The starting design was a 92-residue minibinder set against a DUF2188 domain-containing protein from Pseudoxanthomonas, or possibly one domain of it.

Target sequence: MMTFDLFHAPAQDGLYALSINESPPLHFASRGAALSYAVKLATQRQQQGLDYAINIEGGDGRWRLFEGWRLCA

Starting design: MRKLSSSEISREIQKRFEAPKEIHEKSNGKPSPKEFRRVLRLVRELAEIIRHQRLTSSQRARARLGLLYAYDMAVATGRYKDAEKIQRIIRQ

Folding the sequences together gives this model.
């Protein structure tokens, strides 16, 4: 399982944090750059038949799971 | 909705992937209300494709990832009910 955590607010200097598997965050110049990186890796995971989860932090402090990897019944 | 060929389905999915991505990039993930209404329209159109067309596994996976940009914009702007609707489409 590969888990992505996209933080809501930019860090210092306007950088956007993306954590993968709870590792120290990677930093990006824009939210779009962070999200596109996650999309790239998630695409690779799907092509290999491997699981992924994407969590997005809201301004309310809650994390919301994107479940794009599960098979539909 | 009229049955589309496989190539037409892929093209229609790609359009609805690219436009929300472009809006996300221009707005840094926080679209105006007008832009977000367009995003939601594209999401609804994609949902109709998913419901009424026979998608390959690759096409379905692409459509689901295409909804991720819309989902992020919904969460980033506090539109949590819209985010839930988008997730329901993914779960179909």
């Amino acid at each position: 399982m590969m888990t992505f955590d996209l933080f809501h607010a930019p860090a210092q200097d306007g950088l956007y944090a993306l954590s993968i598997n709870e590792s120290p965050p990677l930093h990006f110049a824009s939210r779009g750059a962070a999200l596109s990186y996650a999309v790239k890796l998630a695409t690779q995971r799907q092509q290999q038949g491997l699981d992924y989860a994407i969590n997005i932090e809201g301004g309310d402090g809650r994390w919301r799971l994107f479940e794009g990897w599960r098979l539909c019944a | 909705m009229r049955k589309l060929s496989s190539s037409e389905i892929s093209r229609e999915i790609q359009k609805r992937f690219e436009a929300p991505k472009e809006i996300h990039e221009k707005s840094n993930g926080k679209p105006s209300p007008k832009e977000f209404r367009r995003v939601l329209r594209l999401v609804r159109e994609l949902a109709e494709i998913i419901r009424h067309q026979r998608l390959t596994s690759s096409q379905r996976a692409r459509a689901r990832l295409g909804l991720l940009y819309a989902y992020d914009m919904a969460v980033a702007t506090g539109r949590y009910k819209d985010a839930e609707k988008i997730q329901r489409i993914i779960r179909q």

The binder's third helix lay between a target helix and the neighboring strands. Its Leu65, Leu68, Tyr69, Tyr71 and Val75 met a largely nonpolar surface that included the target's Leu35, Val39, Ile56 and Phe66, while its Asp72 formed a salt bridge with the target's Arg31. On one flank, the binder's His24 and Asn28 approached the start of that target helix. On the other, its fourth helix reached the target's Gly59, Asp60 and Glu67.

All structures and binding effects described here were computed, and however plausible, they remain unmeasured predictions. Each variant was made from the working design, the best so far, and compared with it.

## Variant 1: L65F

L65F, in the binder's third helix, strengthened predicted binding. Leucine had touched the target's Ala42, Thr43, Gln46 and Tyr52. Phenylalanine gave up Gln46 but kept the others and added Val39 and Phe66. The larger ring probably filled this mostly nonpolar patch more fully, spanning the target's helix and strands. Phe65 was carried into the working design.

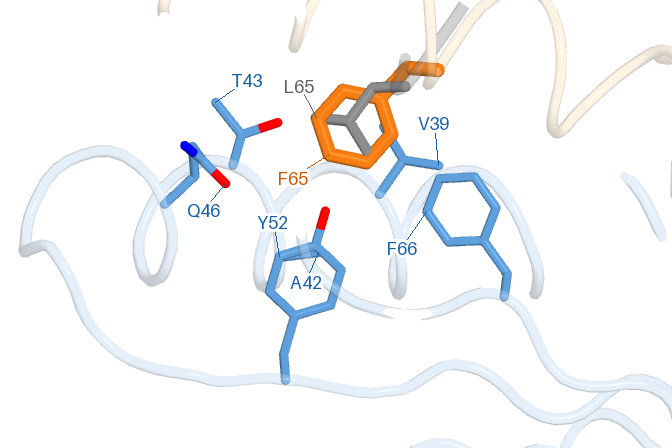
L65F, with the old side chain in gray, the new one in orange, and target residues including Val39, Tyr52 and Phe66 in blue. Throughout, dashed lines are the polar contacts of just the one model drawn; the discussion ignores those that don't recur across predictions.

## Variant 2: V75F

With V75F, further along the same helix, the modelled interface deteriorated sharply. Valine had rested against the target's Ile56 and Arg64, whereas phenylalanine lay by the loop residues Gly58 and Asp60. The ring may have been too bulky for valine's place, leaving it with poorer nonpolar partners. Val75 stayed.

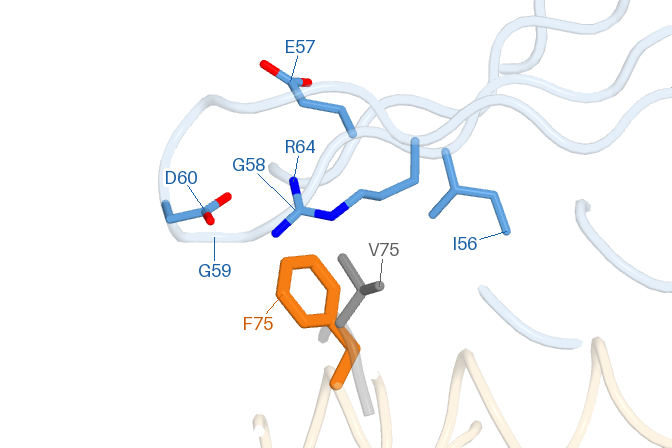
V75F with the target's Ile56, Gly58, Asp60 and Arg64.

## Variant 3: N28Y and I90F

Combining N28Y with I90F made predicted binding much weaker. The binder's loop residue Asn28 had hydrogen-bonded to the target's Tyr16 and the backbone of Arg31, but tyrosine found no lasting contact. In the fourth helix, Phe90 kept isoleucine's contact with the target's Phe66 and added Glu67 and Gly68. The lost hydrogen bonds were a plausible cause, though this pair could not separate the two effects. Both substitutions were dropped.

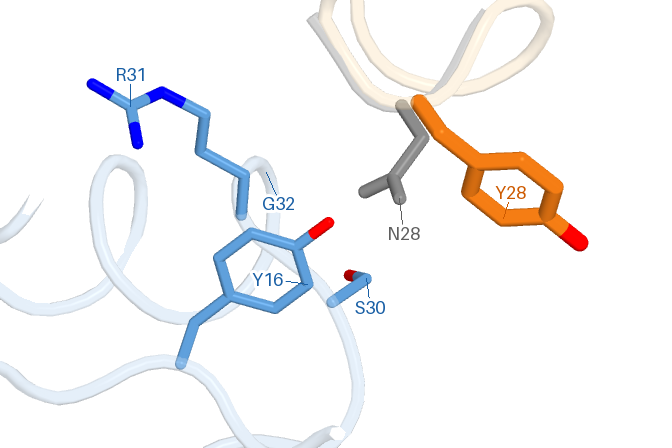
N28Y with the target's Tyr16, Ser30 and Arg31.

## Variant 4: E25R and F65W

E25R together with F65W left predicted binding about the same. In the first helix, Glu25 had only grazed the target's Ser36, and arginine made no stable contact. Trp65 covered much the same patch as phenylalanine, adding the target's Ile54 and a hydrogen bond to Thr43, while the binder's Tyr69 lost touch with the target's Val39. The patch seemed to have room for a larger aromatic, but the pair offered no advantage and was not kept.

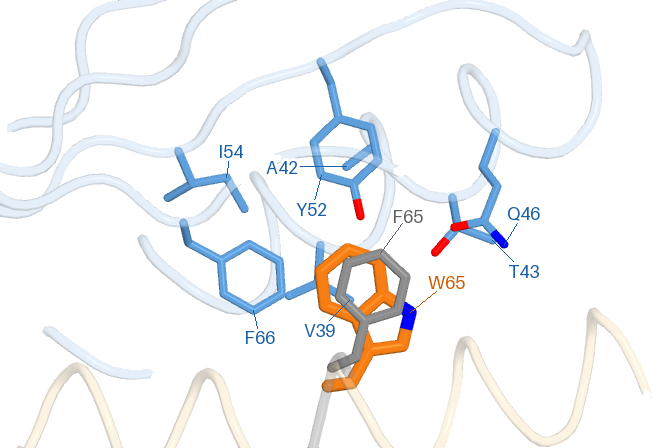
F65W among the target's Val39, Thr43, Tyr52, Ile54 and Phe66.

## Variant 5: Y80F and R91N

The predicted effect of Y80F and R91N, both in the fourth helix, was strongly negative. Tyr80 had hydrogen-bonded to the target's backbone at Gly59 and Asp60 and leaned on its Arg64. Phenylalanine, lacking the hydroxyl, kept only a packing contact with Asp60. Meanwhile, the short, neutral Asn91 could not reproduce arginine's salt bridge with the target's Glu67. Either loss could have mattered, and both original residues stayed.

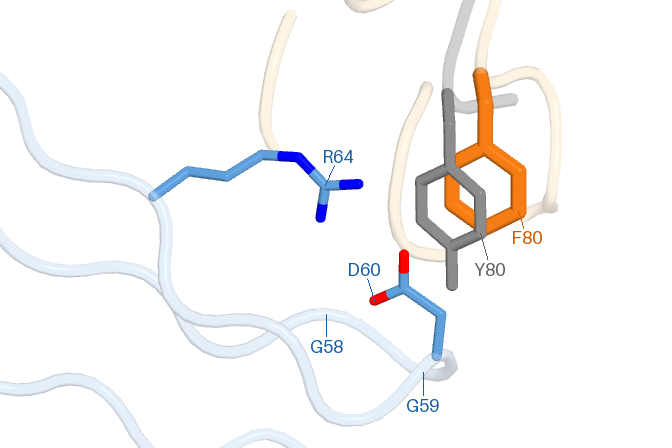
Y80F with the target's Gly59, Asp60 and Arg64.

## Variant 6: R64H and D72Q

A variant carrying R64H and D72Q in the third helix was far less likely to bind, by the model. The binder's Arg64 had touched the target's Phe66 and Trp69 and hydrogen-bonded to the backbone of Glu67. The shorter histidine reached only Trp69. Gln72 still met the target's Leu35 and Ile56 and gained Leu6, but without a negative charge it lost the salt bridge to Arg31. The binder's Tyr80 also lost its hydrogen bonds, so several causes were possible. The pair was discarded.

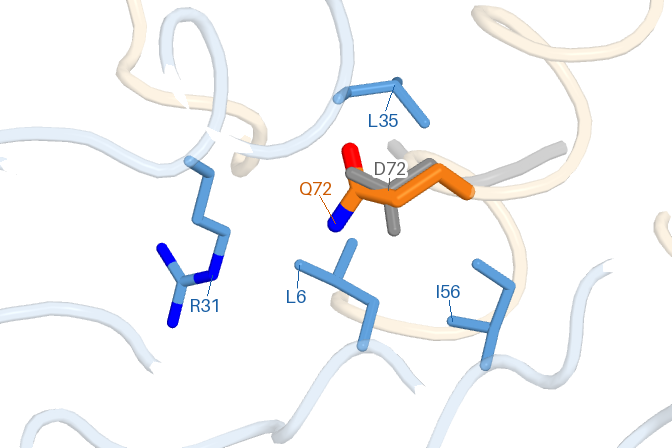
D72Q with the target's Leu6, Arg31, Leu35 and Ile56.

## Variant 7: H24Y and V75T

Predicted binding fell steeply with H24Y and V75T. In the first helix, Tyr24 kept histidine's contacts with the target's Arg31 and Leu35 and added Gly32, though the binder's nearby Asn28 lost its bond to the target's Tyr16. Thr75 left the target's Ile56 and only brushed Arg64. Threonine resembles valine in shape but swaps a methyl for a hydroxyl, which may have suited this nonpolar spot poorly. Neither substitution was isolated or retained.

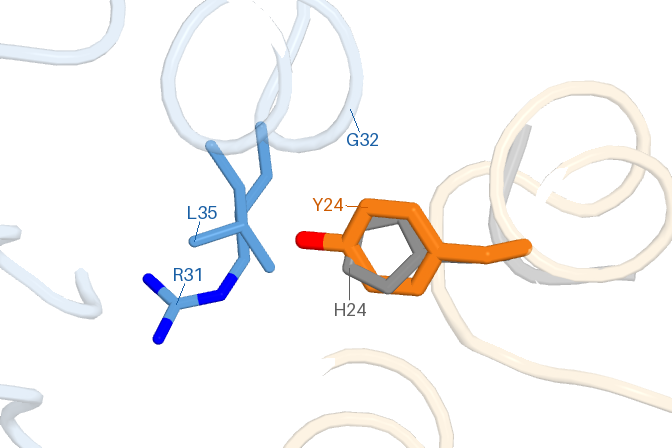
H24Y with the target's Arg31, Gly32 and Leu35.

## Variant 8: Y71E and D72Q

The neighboring substitutions Y71E and D72Q weakened predicted binding. In the working design Tyr71 only skimmed the target's Ile56, Arg64 and Leu65, and glutamate settled against Arg64. Gln72 again gave up the salt bridge with the target's Arg31, and the binder's His24 and Asn28 also lost their contacts with that residue. This suggested that the aspartate helped organize the site, although Glu71 may have contributed. The working design was unchanged.

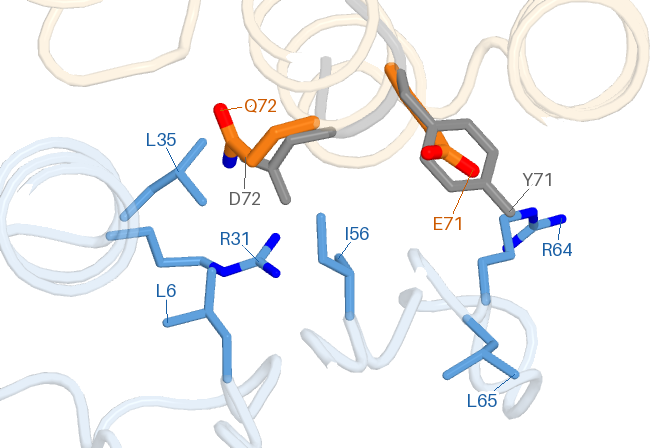
Y71E and D72Q with the target's Arg31, Leu35, Ile56 and Arg64.

## Variant 9: L68I

L68I, in the middle of the third helix, had a large negative predicted effect. Isoleucine kept leucine's contacts with the target's Leu35 and Phe66 and even added Ile54, so the local contacts did not explain the drop. Further away, the binder's Arg60 and Arg64 came off the target's Trp69, and Arg64 lost its bond to the target's Glu67 backbone. Isoleucine branches closer to the backbone and may have changed how the helix sat. Leu68 remained.

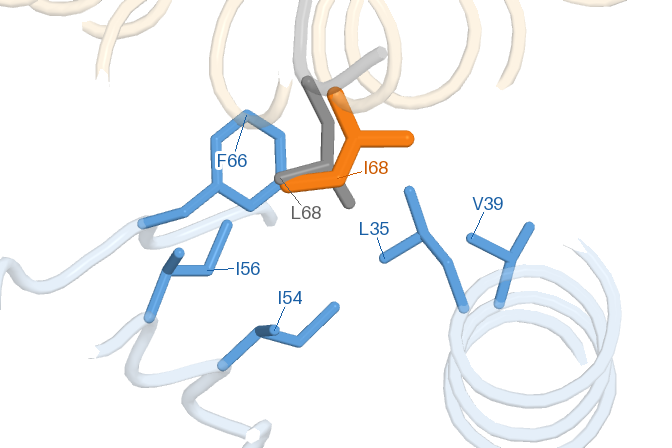
L68I with the target's Leu35, Ile54 and Phe66.

## Variant 10: Y80F and I90L

When Y80F was paired with I90L, the modelled interface deteriorated. Phe80 stayed against the target's Asp60 and Arg64 but again lacked the hydrogen bonds to the loop backbone. Leu90 touched the target's Phe66 as isoleucine had. The missing hydroxyl was a reasonable suspect, but the salt bridge from the binder's Arg91 to the target's Glu67 also disappeared. Both substitutions were set aside.

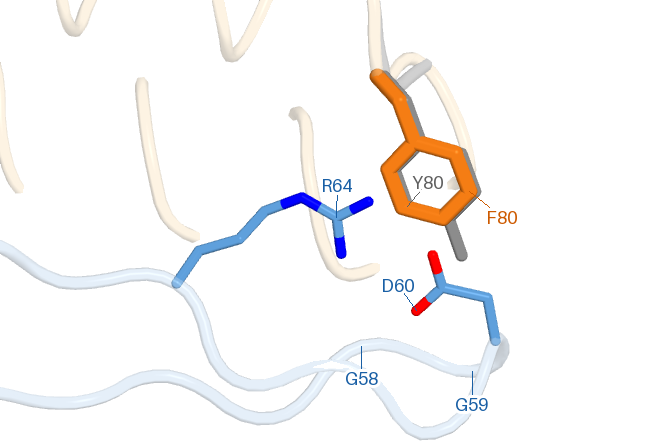
Y80F beside the target's Gly58, Gly59, Asp60 and Arg64.

## Variant 11: V75I and E84D

V75I with E84D improved the modelled interface. Ile75 kept valine's partners, the target's Ile56 and Arg64, while position 84 in the fourth helix had no persistent target contact before or after. Elsewhere, the binder's Ser57 gained a hydrogen bond to the target's Gln46, and its Tyr71 settled against the target's Arg64. One extra carbon at position 75 may have tightened the packing without the bulk of a ring, but Asp84 could also have played a part. Both joined Phe65 in the working design.

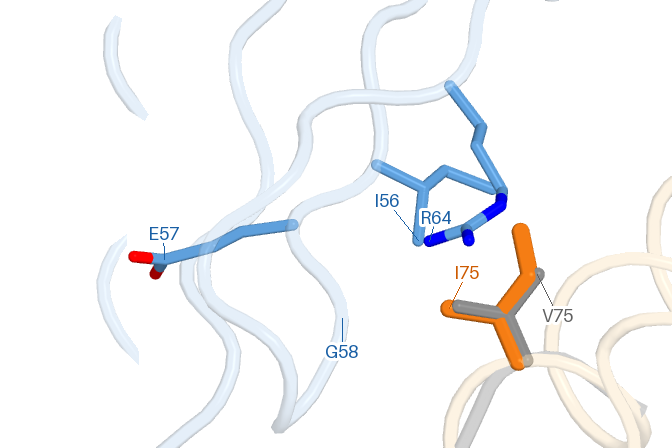
V75I with the target's Ile56 and Arg64.

## Variant 12: E48K and Y71M

Predicted binding was weaker with E48K and Y71M. Position 48, in the second helix, stayed clear of the target with either charge. Tyr71 by then lay against the target's Arg64, Leu65 and Phe66 and hydrogen-bonded to the Leu65 backbone, whereas methionine touched only Arg64. The binder's Asp84 gained a salt bridge to the target's Arg62, but its Arg91 and Asn28 lost their links to the target's Glu67 and Tyr16, respectively. The cause could not be assigned to one substitution, and neither was kept.

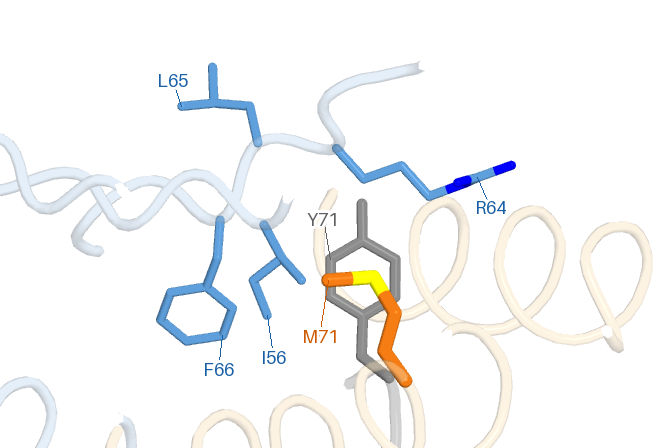
Y71M with the target's Arg64, Leu65 and Phe66.

## Variant 13: A76M

A76M, in the third helix, made no appreciable difference to predicted binding. Alanine had hardly reached the target's His8 and Arg31, and the longer methionine rested on both. A flexible nonpolar chain may gain little from lying against such polar neighbors. Ala76 was retained.

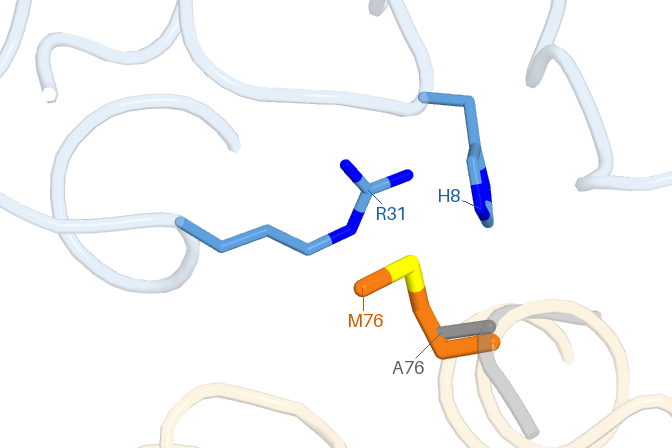
A76M with the target's His8 and Arg31.

## Variant 14: F65L

Restoring the original residue with F65L made the design less likely to bind, by the model. Leucine held on to the target's Thr43 and Phe66 but lost Val39, Ala42 and Tyr52. Together with the first variant, this supported the idea that the patch was better filled by an aromatic ring. Phe65 stayed.

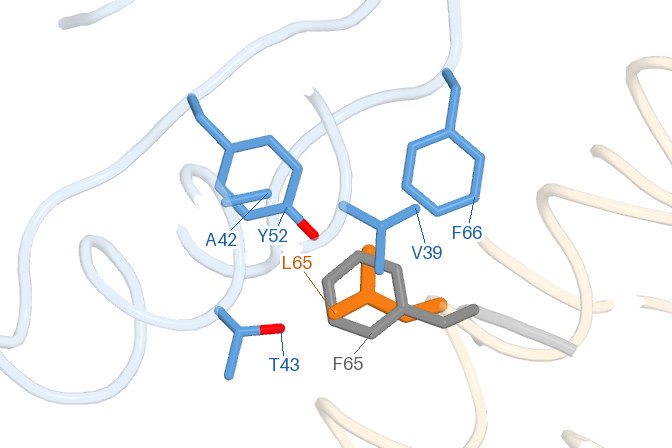
F65L with the target's Val39, Ala42, Thr43, Tyr52 and Phe66.

## Variant 15: L4M and Y71M

The predicted effect of L4M with Y71M was roughly neutral. Position 4, in a binder loop, did not engage the target with either residue. Met71 again kept only the target's Arg64, and the binder again traded its Arg91 salt bridge for one from Asp84. Tyrosine's wider contacts therefore seemed replaceable in this setting, so their loss alone was an incomplete explanation for variant 12. The pair was not adopted.

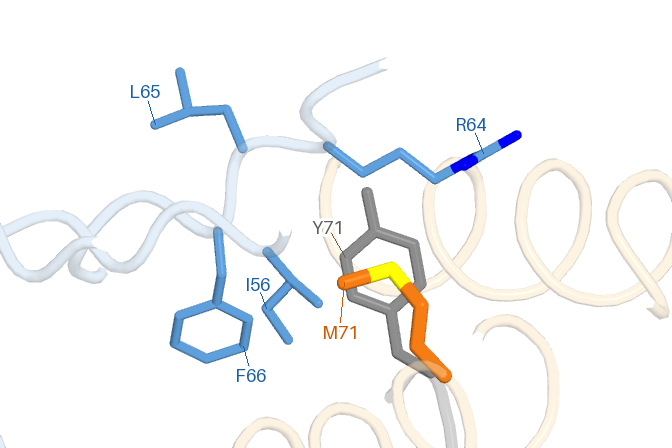
Y71M beside the target's Ile56, Arg64, Leu65 and Phe66.

## Variant 16: K21R and S27T

K21R and S27T, two conservative substitutions in the first helix, left the model's verdict essentially unchanged. Lys21 had been at the edge of the target's Ser36, and arginine formed no regular contact. Neither serine nor threonine at position 27 engaged the target. There was apparently little to gain or lose here, and the original residues stayed.

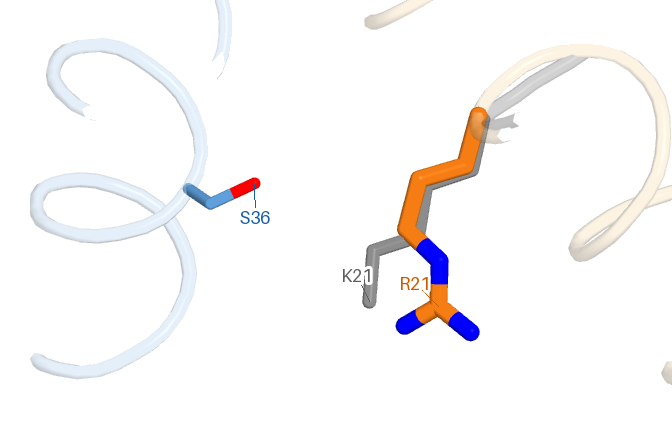
K21R with the target's Ser36.

## Variant 17: Y69F and Y71M

Replacing two third-helix tyrosines through Y69F and Y71M had a negative predicted effect. Phe69 still covered the target's Leu35 and Val39 but could not hydrogen-bond to Ser36, and Met71 once more touched only the target's Arg64. Since Y71M had been tolerated alongside L4M, the Tyr69 hydroxyl may have mattered. However, the bond from the binder's Asn28 to the target's Tyr16 was also lost, as in variant 12. Both tyrosines were kept.

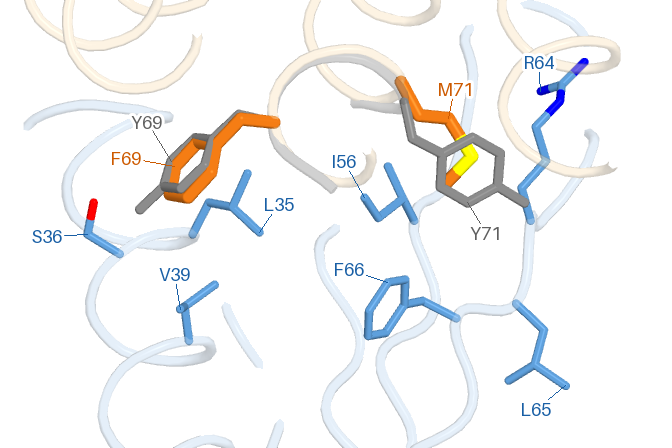
Y69F and Y71M with the target's Leu35, Ser36, Val39 and Arg64.

## Variant 18: N28Y

On its own, N28Y weakened predicted binding. As before, tyrosine made no lasting contact, giving up asparagine's hydrogen bonds to the target's Tyr16 and the Arg31 backbone. This time the substitution was isolated, which suggested that the small amide fitted these partners in a way the long ring could not. Asn28 remained.

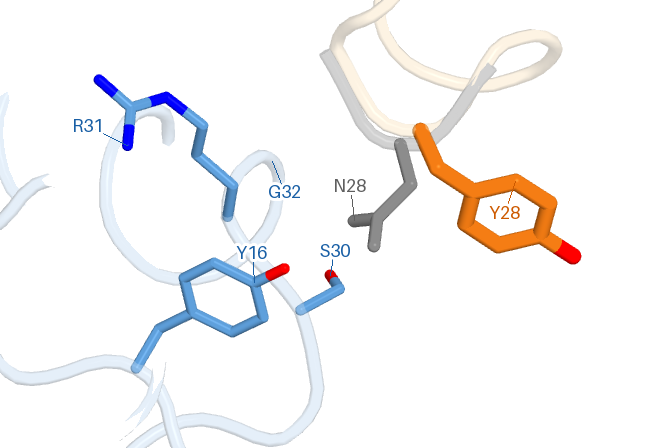
N28Y beside the target's Tyr16, Ser30, Arg31 and Gly32.

## The final design

The best design overall was variant 11, carrying L65F, V75I and E84D. Its predicted binding was much stronger than that of the starting design, and its interface was modelled with confidence.

Final sequence: MRKLSSSEISREIQKRFEAPKEIHEKSNGKPSPKEFRRVLRLVRELAEIIRHQRLTSSQRARARFGLLYAYDMAIATGRYKDADKIQRIIRQ

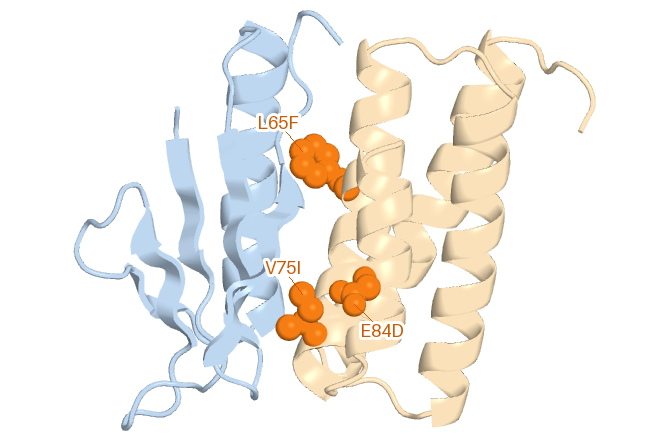
The final complex, with the target in pale blue, the binder in pale orange and the side chains that differ from the start as orange spheres.

## What this target wants

The predictions favored a binder whose third helix fitted closely along the target's nonpolar surface. Position 65 did best with an aromatic against the target's Val39, Ala42, Tyr52 and Phe66: phenylalanine beat leucine, and tryptophan appeared tolerable. Position 68 favored leucine over isoleucine against the target's Leu35 and Phe66. Position 75 suited a compact aliphatic side chain on the target's Ile56, with isoleucine, introduced alongside Asp84, in the best design.

Around that core, the predictions favored keeping polar contacts. The clearest was the binder's Asn28, bonded to the target's Tyr16 and Arg31 backbone. Evidence from paired substitutions also supported the binder's Asp72 opposite the target's Arg31, its Tyr69 hydroxyl at Ser36, its Tyr80 hydroxyl at the Gly59 and Asp60 backbone, and its Arg64 and Arg91 reaching Glu67.

By the model, the things to avoid were a bulky ring at binder position 28 or 75, isoleucine at 68 and, less certainly, a polar residue at 75 or the removal of those charges and hydroxyls. Extra contact alone, as with Met76, brought no predicted gain.